Designing an antibody Fv against a YbaB/EbfC family protein

The target is a YbaB/EbfC family DNA-binding protein from Streptosporangiaceae.

Target sequence: MTGDRQHNPFDDLLRLTEEAEKEQRLLREAHNEIAALRGEGESAGGKVRARADAQGRLIDVRFDPRVMKLGSQDLAEEITLAVRRAQDDVAAQRDRVFRETVGTGPPDSKQVLEQFEDTMQTFSRAMNGHEARLDELLRDMDNR

Starting Fv, with VH and VL each numbered sequentially: VH: EVTLKESGPALVKPTQTLTLTCTFSGFPLSPGVTGVGWIRQPPGKALEWLANIYGNDNKRYNPSLKNRLTISKDTSKNQVVLTMTNMDPVDTATYYCARIHVGTLGVWGQGTMVTVSS VL: DIQMTQSPSSLSASVGDRVTITCLASEDIHNQLAWYQQKPGKAPKLLIYAAKFLKSGVPSRFSGSGSGTDYTLTISSLQPEDFATYYCQQTDSPTSTFGGGTKVEIK

A model of the two together, with the target as the first chain:
Amino acid sequence: MTGDRQHNPFDDLLRLTEEAEKEQRLLREAHNEIAALRGEGESAGGKVRARADAQGRLIDVRFDPRVMKLGSQDLAEEITLAVRRAQDDVAAQRDRVFRETVGTGPPDSKQVLEQFEDTMQTFSRAMNGHEARLDELLRDMDNR
Amino acid sequence: EVTLKESGPALVKPTQTLTLTCTFSGFPLSPGVTGVGWIRQPPGKALEWLANIYGNDNKRYNPSLKNRLTISKDTSKNQVVLTMTNMDPVDTATYYCARIHVGTLGVWGQGTMVTVSS
Amino acid sequence: DIQMTQSPSSLSASVGDRVTITCLASEDIHNQLAWYQQKPGKAPKLLIYAAKFLKSGVPSRFSGSGSGTDYTLTISSLQPEDFATYYCQQTDSPTSTFGGGTKVEIK
């Protein structure tokens, strides 16, 4: 609808609510996508491979039987390296998913939430107080 | 907005090489998270995965078709190209490209029908 | 290569019915399973990823469950727009595979 020089705090509240709901959906989507991630890491020339889940926990380690010719300490080091690489990989993927799903989110989300809380508090006072509190809401619209 | 669109010939003769181009927009390719995949579907039959490519040029192929498939990308043009050699009438199908994100295919192109016939 | 066995291949149901579709993997796929809906002449649409998470915009009557090798898609109350073919896809292996599909038809 055509706007005039005065603003409507109800329209501002609706806009802030819609923006907050979009941000919540993006965050929930990123969280669910991150939960599905798998990280991979390898060592010993690809003969040791590890996978990690979204929390960085080890899913499995697989190795070519030829690595059994290594001394026990050398094998332990190669396994540890593969596991760390898998954990680093899932961490990097988490960062990418977050940026790709949420990274263009509302730039003023803190400011939007503060405006929402202020507007809701003003509206609540009007509903609990007097019908004349409508003037206060309109003045708050004008001062913004 | 994420979009993908397949382009290429509608008709190919047996033994010829098929080249399909997927032009995409609205997303970058990234290592291990975001890529483009190719899937085909013969008329009345199930979906069959063909190949994937990611931002780090990590490529994977359907093992039953590996010797016939090549996938490549041109990130400056937002294009992924699939080449399939030695086409046969059994390869007649609708070919789709799709955005891979965290291993799944959330956005698909409309598909392009490729008929292999003499 | 991980084989996906989807059942049934087709089923007939009425609006309001509870519909269950099963996928069996030849080995543990660690919940890395997606479900797709495809209507005639259209590209598939992702419904569920990682076995149980609904894609944004998918109605809550769709749900996924399962673990290990056994996975299930459930439609709690079938709607007219749900008559379609459904596919599972394992995404655990770099060489992904689809199930054979389940056609859901009106009774």

All structures here are computed, and each mutation's effect is inferred from those predictions rather than measured.

Mutant 1. How does VH P31→I with VL Y49→I stack up against the starting design on binding?

Result: Far behind it in the prediction, so the starting design remains the current lead. VH P31 rests against target R96 and makes a backbone hydrogen bond to it, while VL Y49 lies against target N32 and E33. The mutant cannot be placed reliably on the target. Isoleucine may be a poor substitute for either ring, but the two effects cannot be separated.

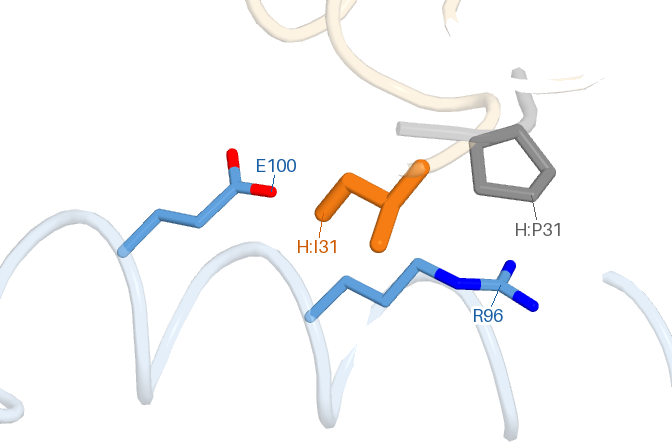
VH P31→I is overlaid on the earlier pose near target R96 and E100, with the old side chain gray, the new one orange and target residues blue. Throughout, dashed lines are the polar contacts of just the one model drawn; the discussion ignores those that don't recur across predictions.

Mutant 2. Would VH S30→Q, G32→L, V33→N and V102→M together cost the Fv its grip?

Result: Yes, its grip is expected to loosen greatly. In the current lead, VH S30 hydrogen-bonds to target E100 and VH G32 grazes target Q93. VH V33 sits against target Q93, R96 and V97, and VH V102 against target E33, A36 and L37. No dependable binding mode emerges, perhaps because these helical surfaces favor the compact originals.

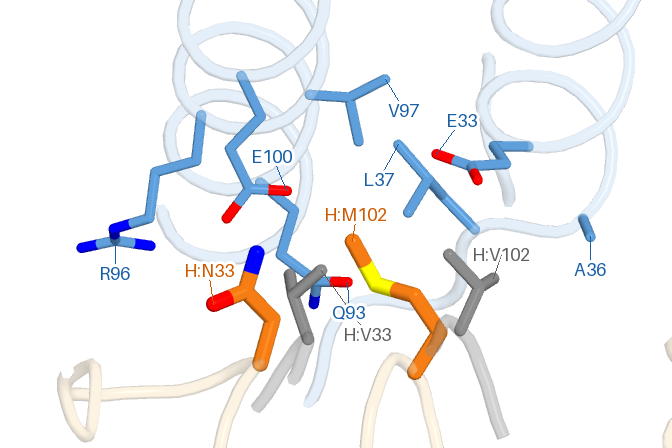
VH V33→N and V102→M are shown with target E33, A36, L37, Q93, R96 and V97.

Mutant 3. What does VH G103→N with VL Q32→F do to the strength of the complex?

Result: It strengthens the modelled complex and becomes the current lead. VH N103 hydrogen-bonds to the backbone of target A36, where glycine has no lasting contact. VL Q32 bonds to that backbone and touches target R38, whereas phenylalanine spreads across target A36, L37, R38 and I59. Backbone bonding to target R38 shifts from VL H30 to VL T91 and D92. The ring plausibly suits this partly nonpolar patch, though either mutation could supply the gain.

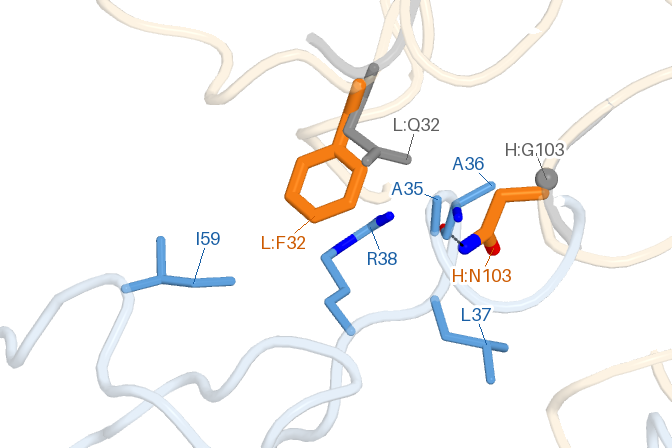
VL Q32→F and VH G103→N are shown with target A36, L37, R38 and I59.

Mutant 4. How does VL Y49→R compare with the current lead?

Result: Its predicted binding is far weaker. This framework tyrosine lies against target N32 and E33, and the arginine mutant has no trustworthy placement. Despite the nearby glutamate, a flexible positive side chain apparently cannot replace the flat aromatic surface.

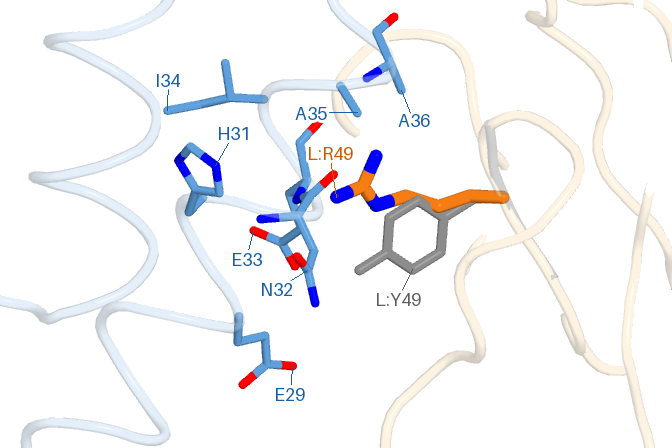
VL Y49→R is overlaid on the earlier pose beside target E29, N32, E33 and A36.

Mutant 5. Would the Fv lose grip with VH S30→N, V33→K and H101→R plus VL D92→Q?

Result: Yes, its computed grip loosens sharply. VH N30 loses the hydrogen bond to target E100, and VH K33 keeps target Q93 but leaves R96 and V97. VL Q92 trades the salt bridge with target R51 for hydrogen bonds to R51 and D60, and loses the backbone bond to target R38. VH R101 turns a hydrogen bond with target E33 into salt bridges with E33 and E100. The losses seem to outweigh the new pairings.

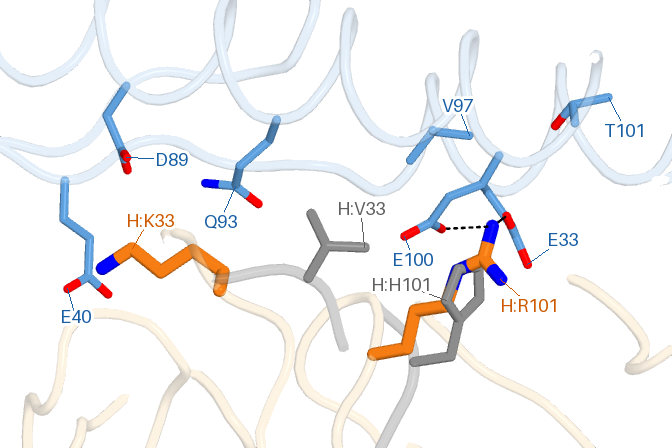
VH V33→K and H101→R are shown with target E33, Q93, V97 and E100.

Mutant 6. How does VL H30→E affect the strength of the complex?

Result: It is predicted to weaken it greatly. VL H30 leans on target I59, and the mutant finds no convincing position. A carboxylate may be unwelcome beside that nonpolar side chain and the acidic target D60.

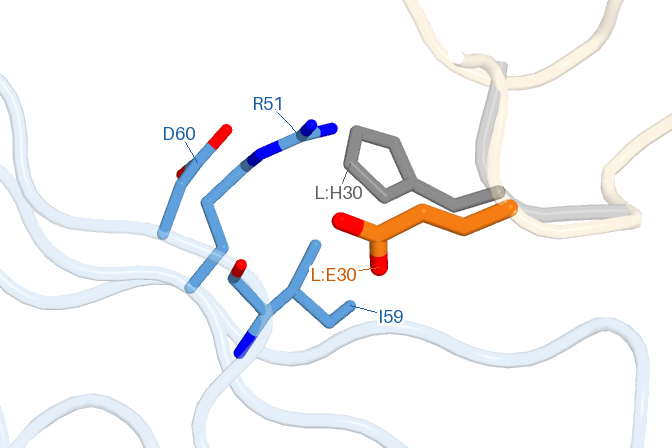
VL H30→E is overlaid on the earlier pose near target R51, I59 and D60.

Mutant 7. Where does VH S30→R with VL S93→I stand against the current lead?

Result: Far behind it on modelled binding. VH S30 hydrogen-bonds to target E100, while VL S93 only brushes target R38. The mutant's arrangement is too uncertain to read. Arginine may be too long for a site that a short hydroxyl fits, but the VL mutation could also contribute.

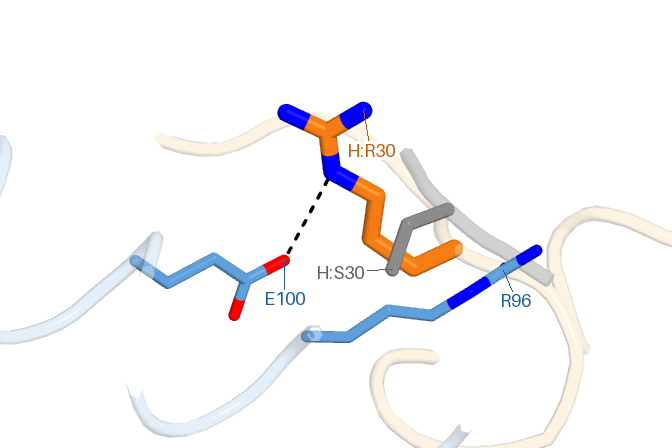
VH S30→R is shown with target R96 and E100.

Mutant 8. If VH H101→R were made alone, would the Fv lose grip?

Result: No, its grip is predicted to tighten, and this becomes the current lead. Histidine hydrogen-bonds to target E33, whereas arginine forms salt bridges with both target E33 and E100. VL Y49 also gains contact with target A36 as VL F32 leaves target L37. Arginine's reach and charge probably suit the acidic pair, suggesting that the other mutations account for the drop in mutant 5.

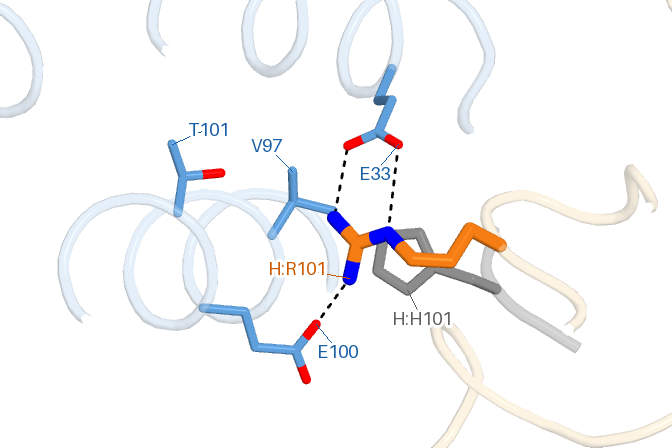
VH H101→R is shown with target E33, V97, E100 and T101.

Mutant 9. What do VL E27→D and F32→T do to the complex?

Result: They weaken it greatly in the prediction. VL D27 gives up a faint contact with target R62. VL T32 touches target A36 instead of covering R38 and I59, while VL Y49 and A50 lose target A36. New salt bridges, from VH R60 to target E40 and VL D92 to target R38, do not compensate. Losing the ring is the likelier cause, though it is not tested alone.

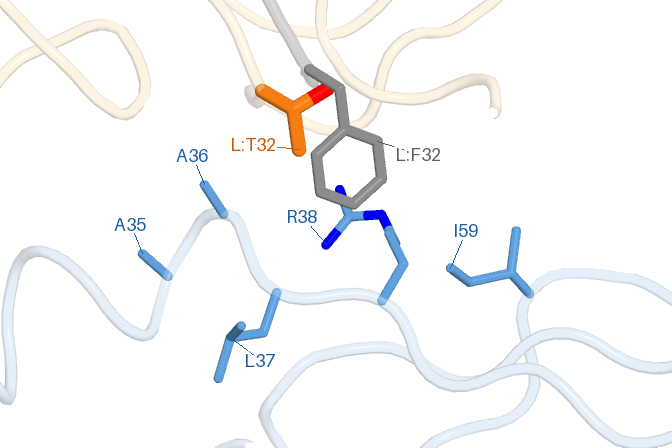
VL F32→T is shown with target A36, L37, R38 and I59.

Mutant 10. How does the combination of VL E27→I, A50→F, S56→D and D92→L measure up to the current lead?

Result: It trails far behind on computed binding, with no reliable pose. VL E27 and S56 only skim target R62 and E29, respectively, but VL A50 fits against target A36, and VL D92 pairs with target R51. Leucine cannot make that salt bridge, phenylalanine may crowd the helix, and aspartate may repel target E29.

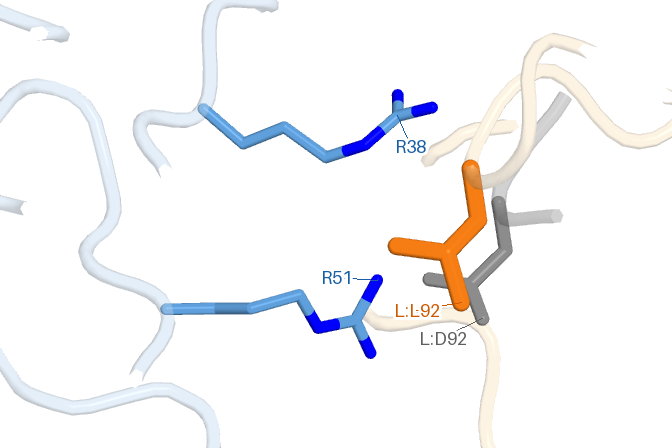
VL D92→L is overlaid on the earlier pose beside target R38 and R51.

Mutant 11. Would VL K55→Q loosen the Fv's hold?

Result: No, its expected hold stays about the same, and the mutation is not kept. The lysine's salt bridge with target E29 disappears, and glutamine finds no steady partner. Neighboring VL S56 gains a hydrogen bond to that glutamate, which may offset the loss.

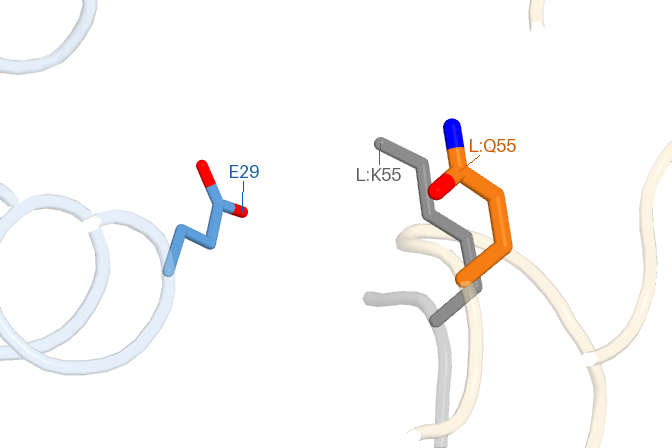
VL K55→Q is shown with target E29.

Mutant 12. What happens to the complex with VH P31→E, T34→Y and V102→K plus VL S56→N?

Result: It is modelled as far weaker, with no well-defined arrangement. The mutations replace VH P31 against target R96, VH T34 bonded to target E100, VH V102 against target E33 and L37, and VL S56 at the edge of target E29. A bulky tyrosine in place of threonine, or a charge beside target L37, could each be disruptive.

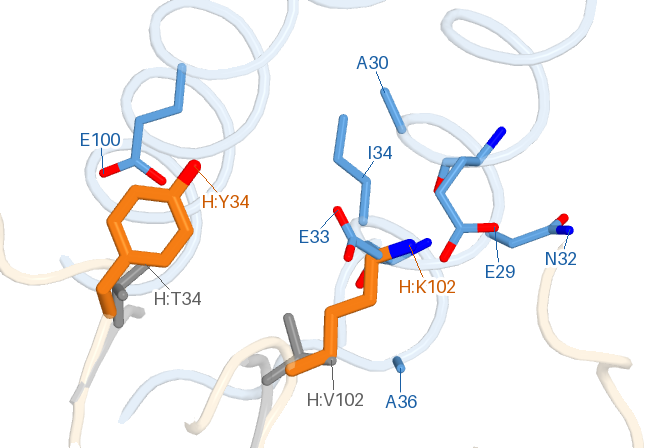
VH V102→K and T34→Y are overlaid on the earlier pose near target N32, E33, A36 and E100.

Mutant 13. How does VH R60→Y fare against the current lead?

Result: Roughly level on predicted binding, so arginine stays. Neither side chain touches the target consistently, which probably explains the indifference. VH R101 gains some contact with target E33, without evident benefit.

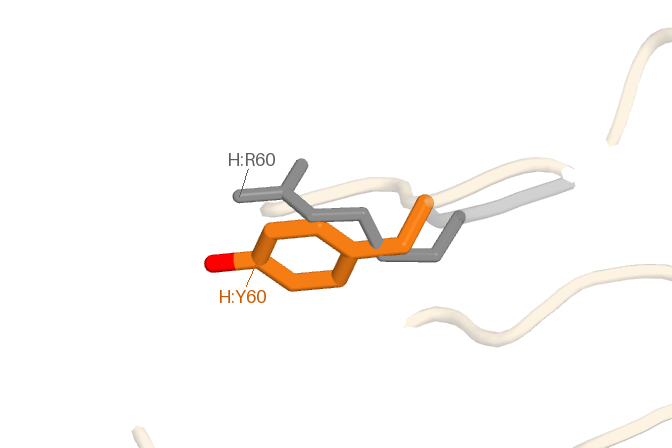
VH R60→Y is shown with no target residue close enough to draw.

Mutant 14. Would VH G106→N with VL F53→I, P94→Y and T95→P reduce the Fv's grip?

Result: No, its modelled grip tightens, and all four mutations enter the current lead. VH N106 just reaches target E33, where glycine has no steady contact. VL I53 keeps the phenylalanine's contact with target N32 but drops A35. VL positions 94 and 95 have no stable target contact before or after. These contacts do not explain the gain.

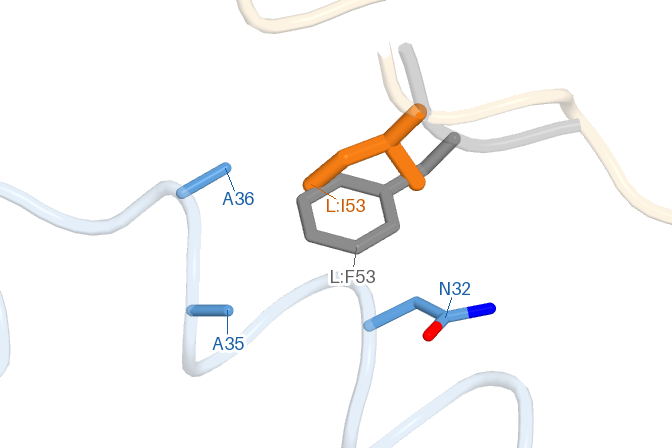
VL F53→I is shown with target N32, A35 and A36.

Mutant 15. What does VH V102→L with VL F32→S do to the strength of the complex?

Result: It weakens the predicted complex and is not kept. VH L102 touches target E33 and L37 just as valine does. VL S32 hydrogen-bonds to target R38 but gives up the ring's coverage of R38 and I59. VL A50 also loses target A36, and VL T91 its backbone bond to target R38. As in mutant 9, the missing ring is a plausible but unisolated cause.

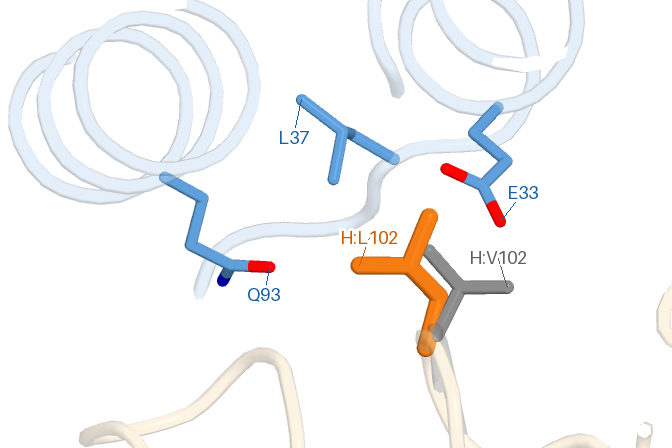
VH V102→L is shown with target E33, L37 and Q93.

The best design overall is mutant 14, carrying VH H101→R, G103→N and G106→N with VL Q32→F, F53→I, P94→Y and T95→P. Its predicted binding is far better than the starting design's, although confidence in its modelled interface is only moderate.

Final Fv: VH: EVTLKESGPALVKPTQTLTLTCTFSGFPLSPGVTGVGWIRQPPGKALEWLANIYGNDNKRYNPSLKNRLTISKDTSKNQVVLTMTNMDPVDTATYYCARIRVNTLNVWGQGTMVTVSS VL: DIQMTQSPSSLSASVGDRVTITCLASEDIHNFLAWYQQKPGKAPKLLIYAAKILKSGVPSRFSGSGSGTDYTLTISSLQPEDFATYYCQQTDSYPSTFGGGTKVEIK

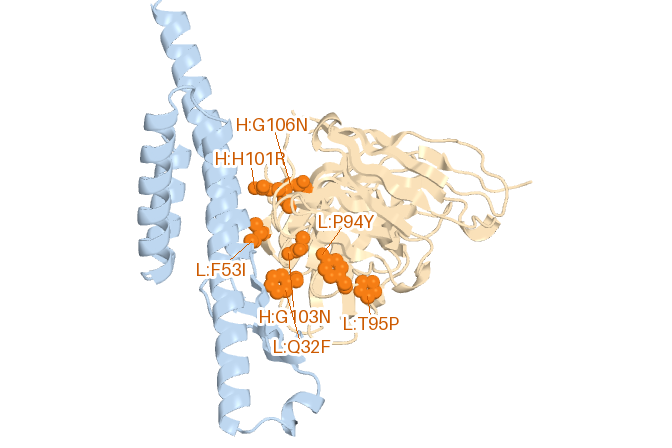
The final complex is shown with the target pale blue, the binder pale orange and side chains that differ from the start as orange spheres.

The predictions favor a long, positive side chain at VH 101 to span target E33 and E100, the only gain traced to a single mutation. Around it, they favor short hydroxyl side chains at VH 30 and 34 for target E100. Compact nonpolar residues suit the neighboring surfaces: VH P31 and V33 along the helix bearing target Q93, R96 and V97, and VH V102 beside target L37. Support for these surrounding residues comes from contacts and combined mutations.

In VL, the predictions favor aromatic rings at 49, against target N32, E33 and A36, and at 32, over target R38 and I59. They also favor keeping VL H30 beside target I59, the small VL A50 against target A36, and the acidic VL D92 opposite target R51. Glutamine at VL 55 and tyrosine at VH 60 are tolerated.

The clearest things to avoid are arginine at VL 49 and glutamate at VL 30, each predicted to weaken binding greatly on its own. Less directly, the predictions discourage small polar residues at VL 32, loss of the charge at VL 92, and bulky or charged replacements for the compact VH contact residues.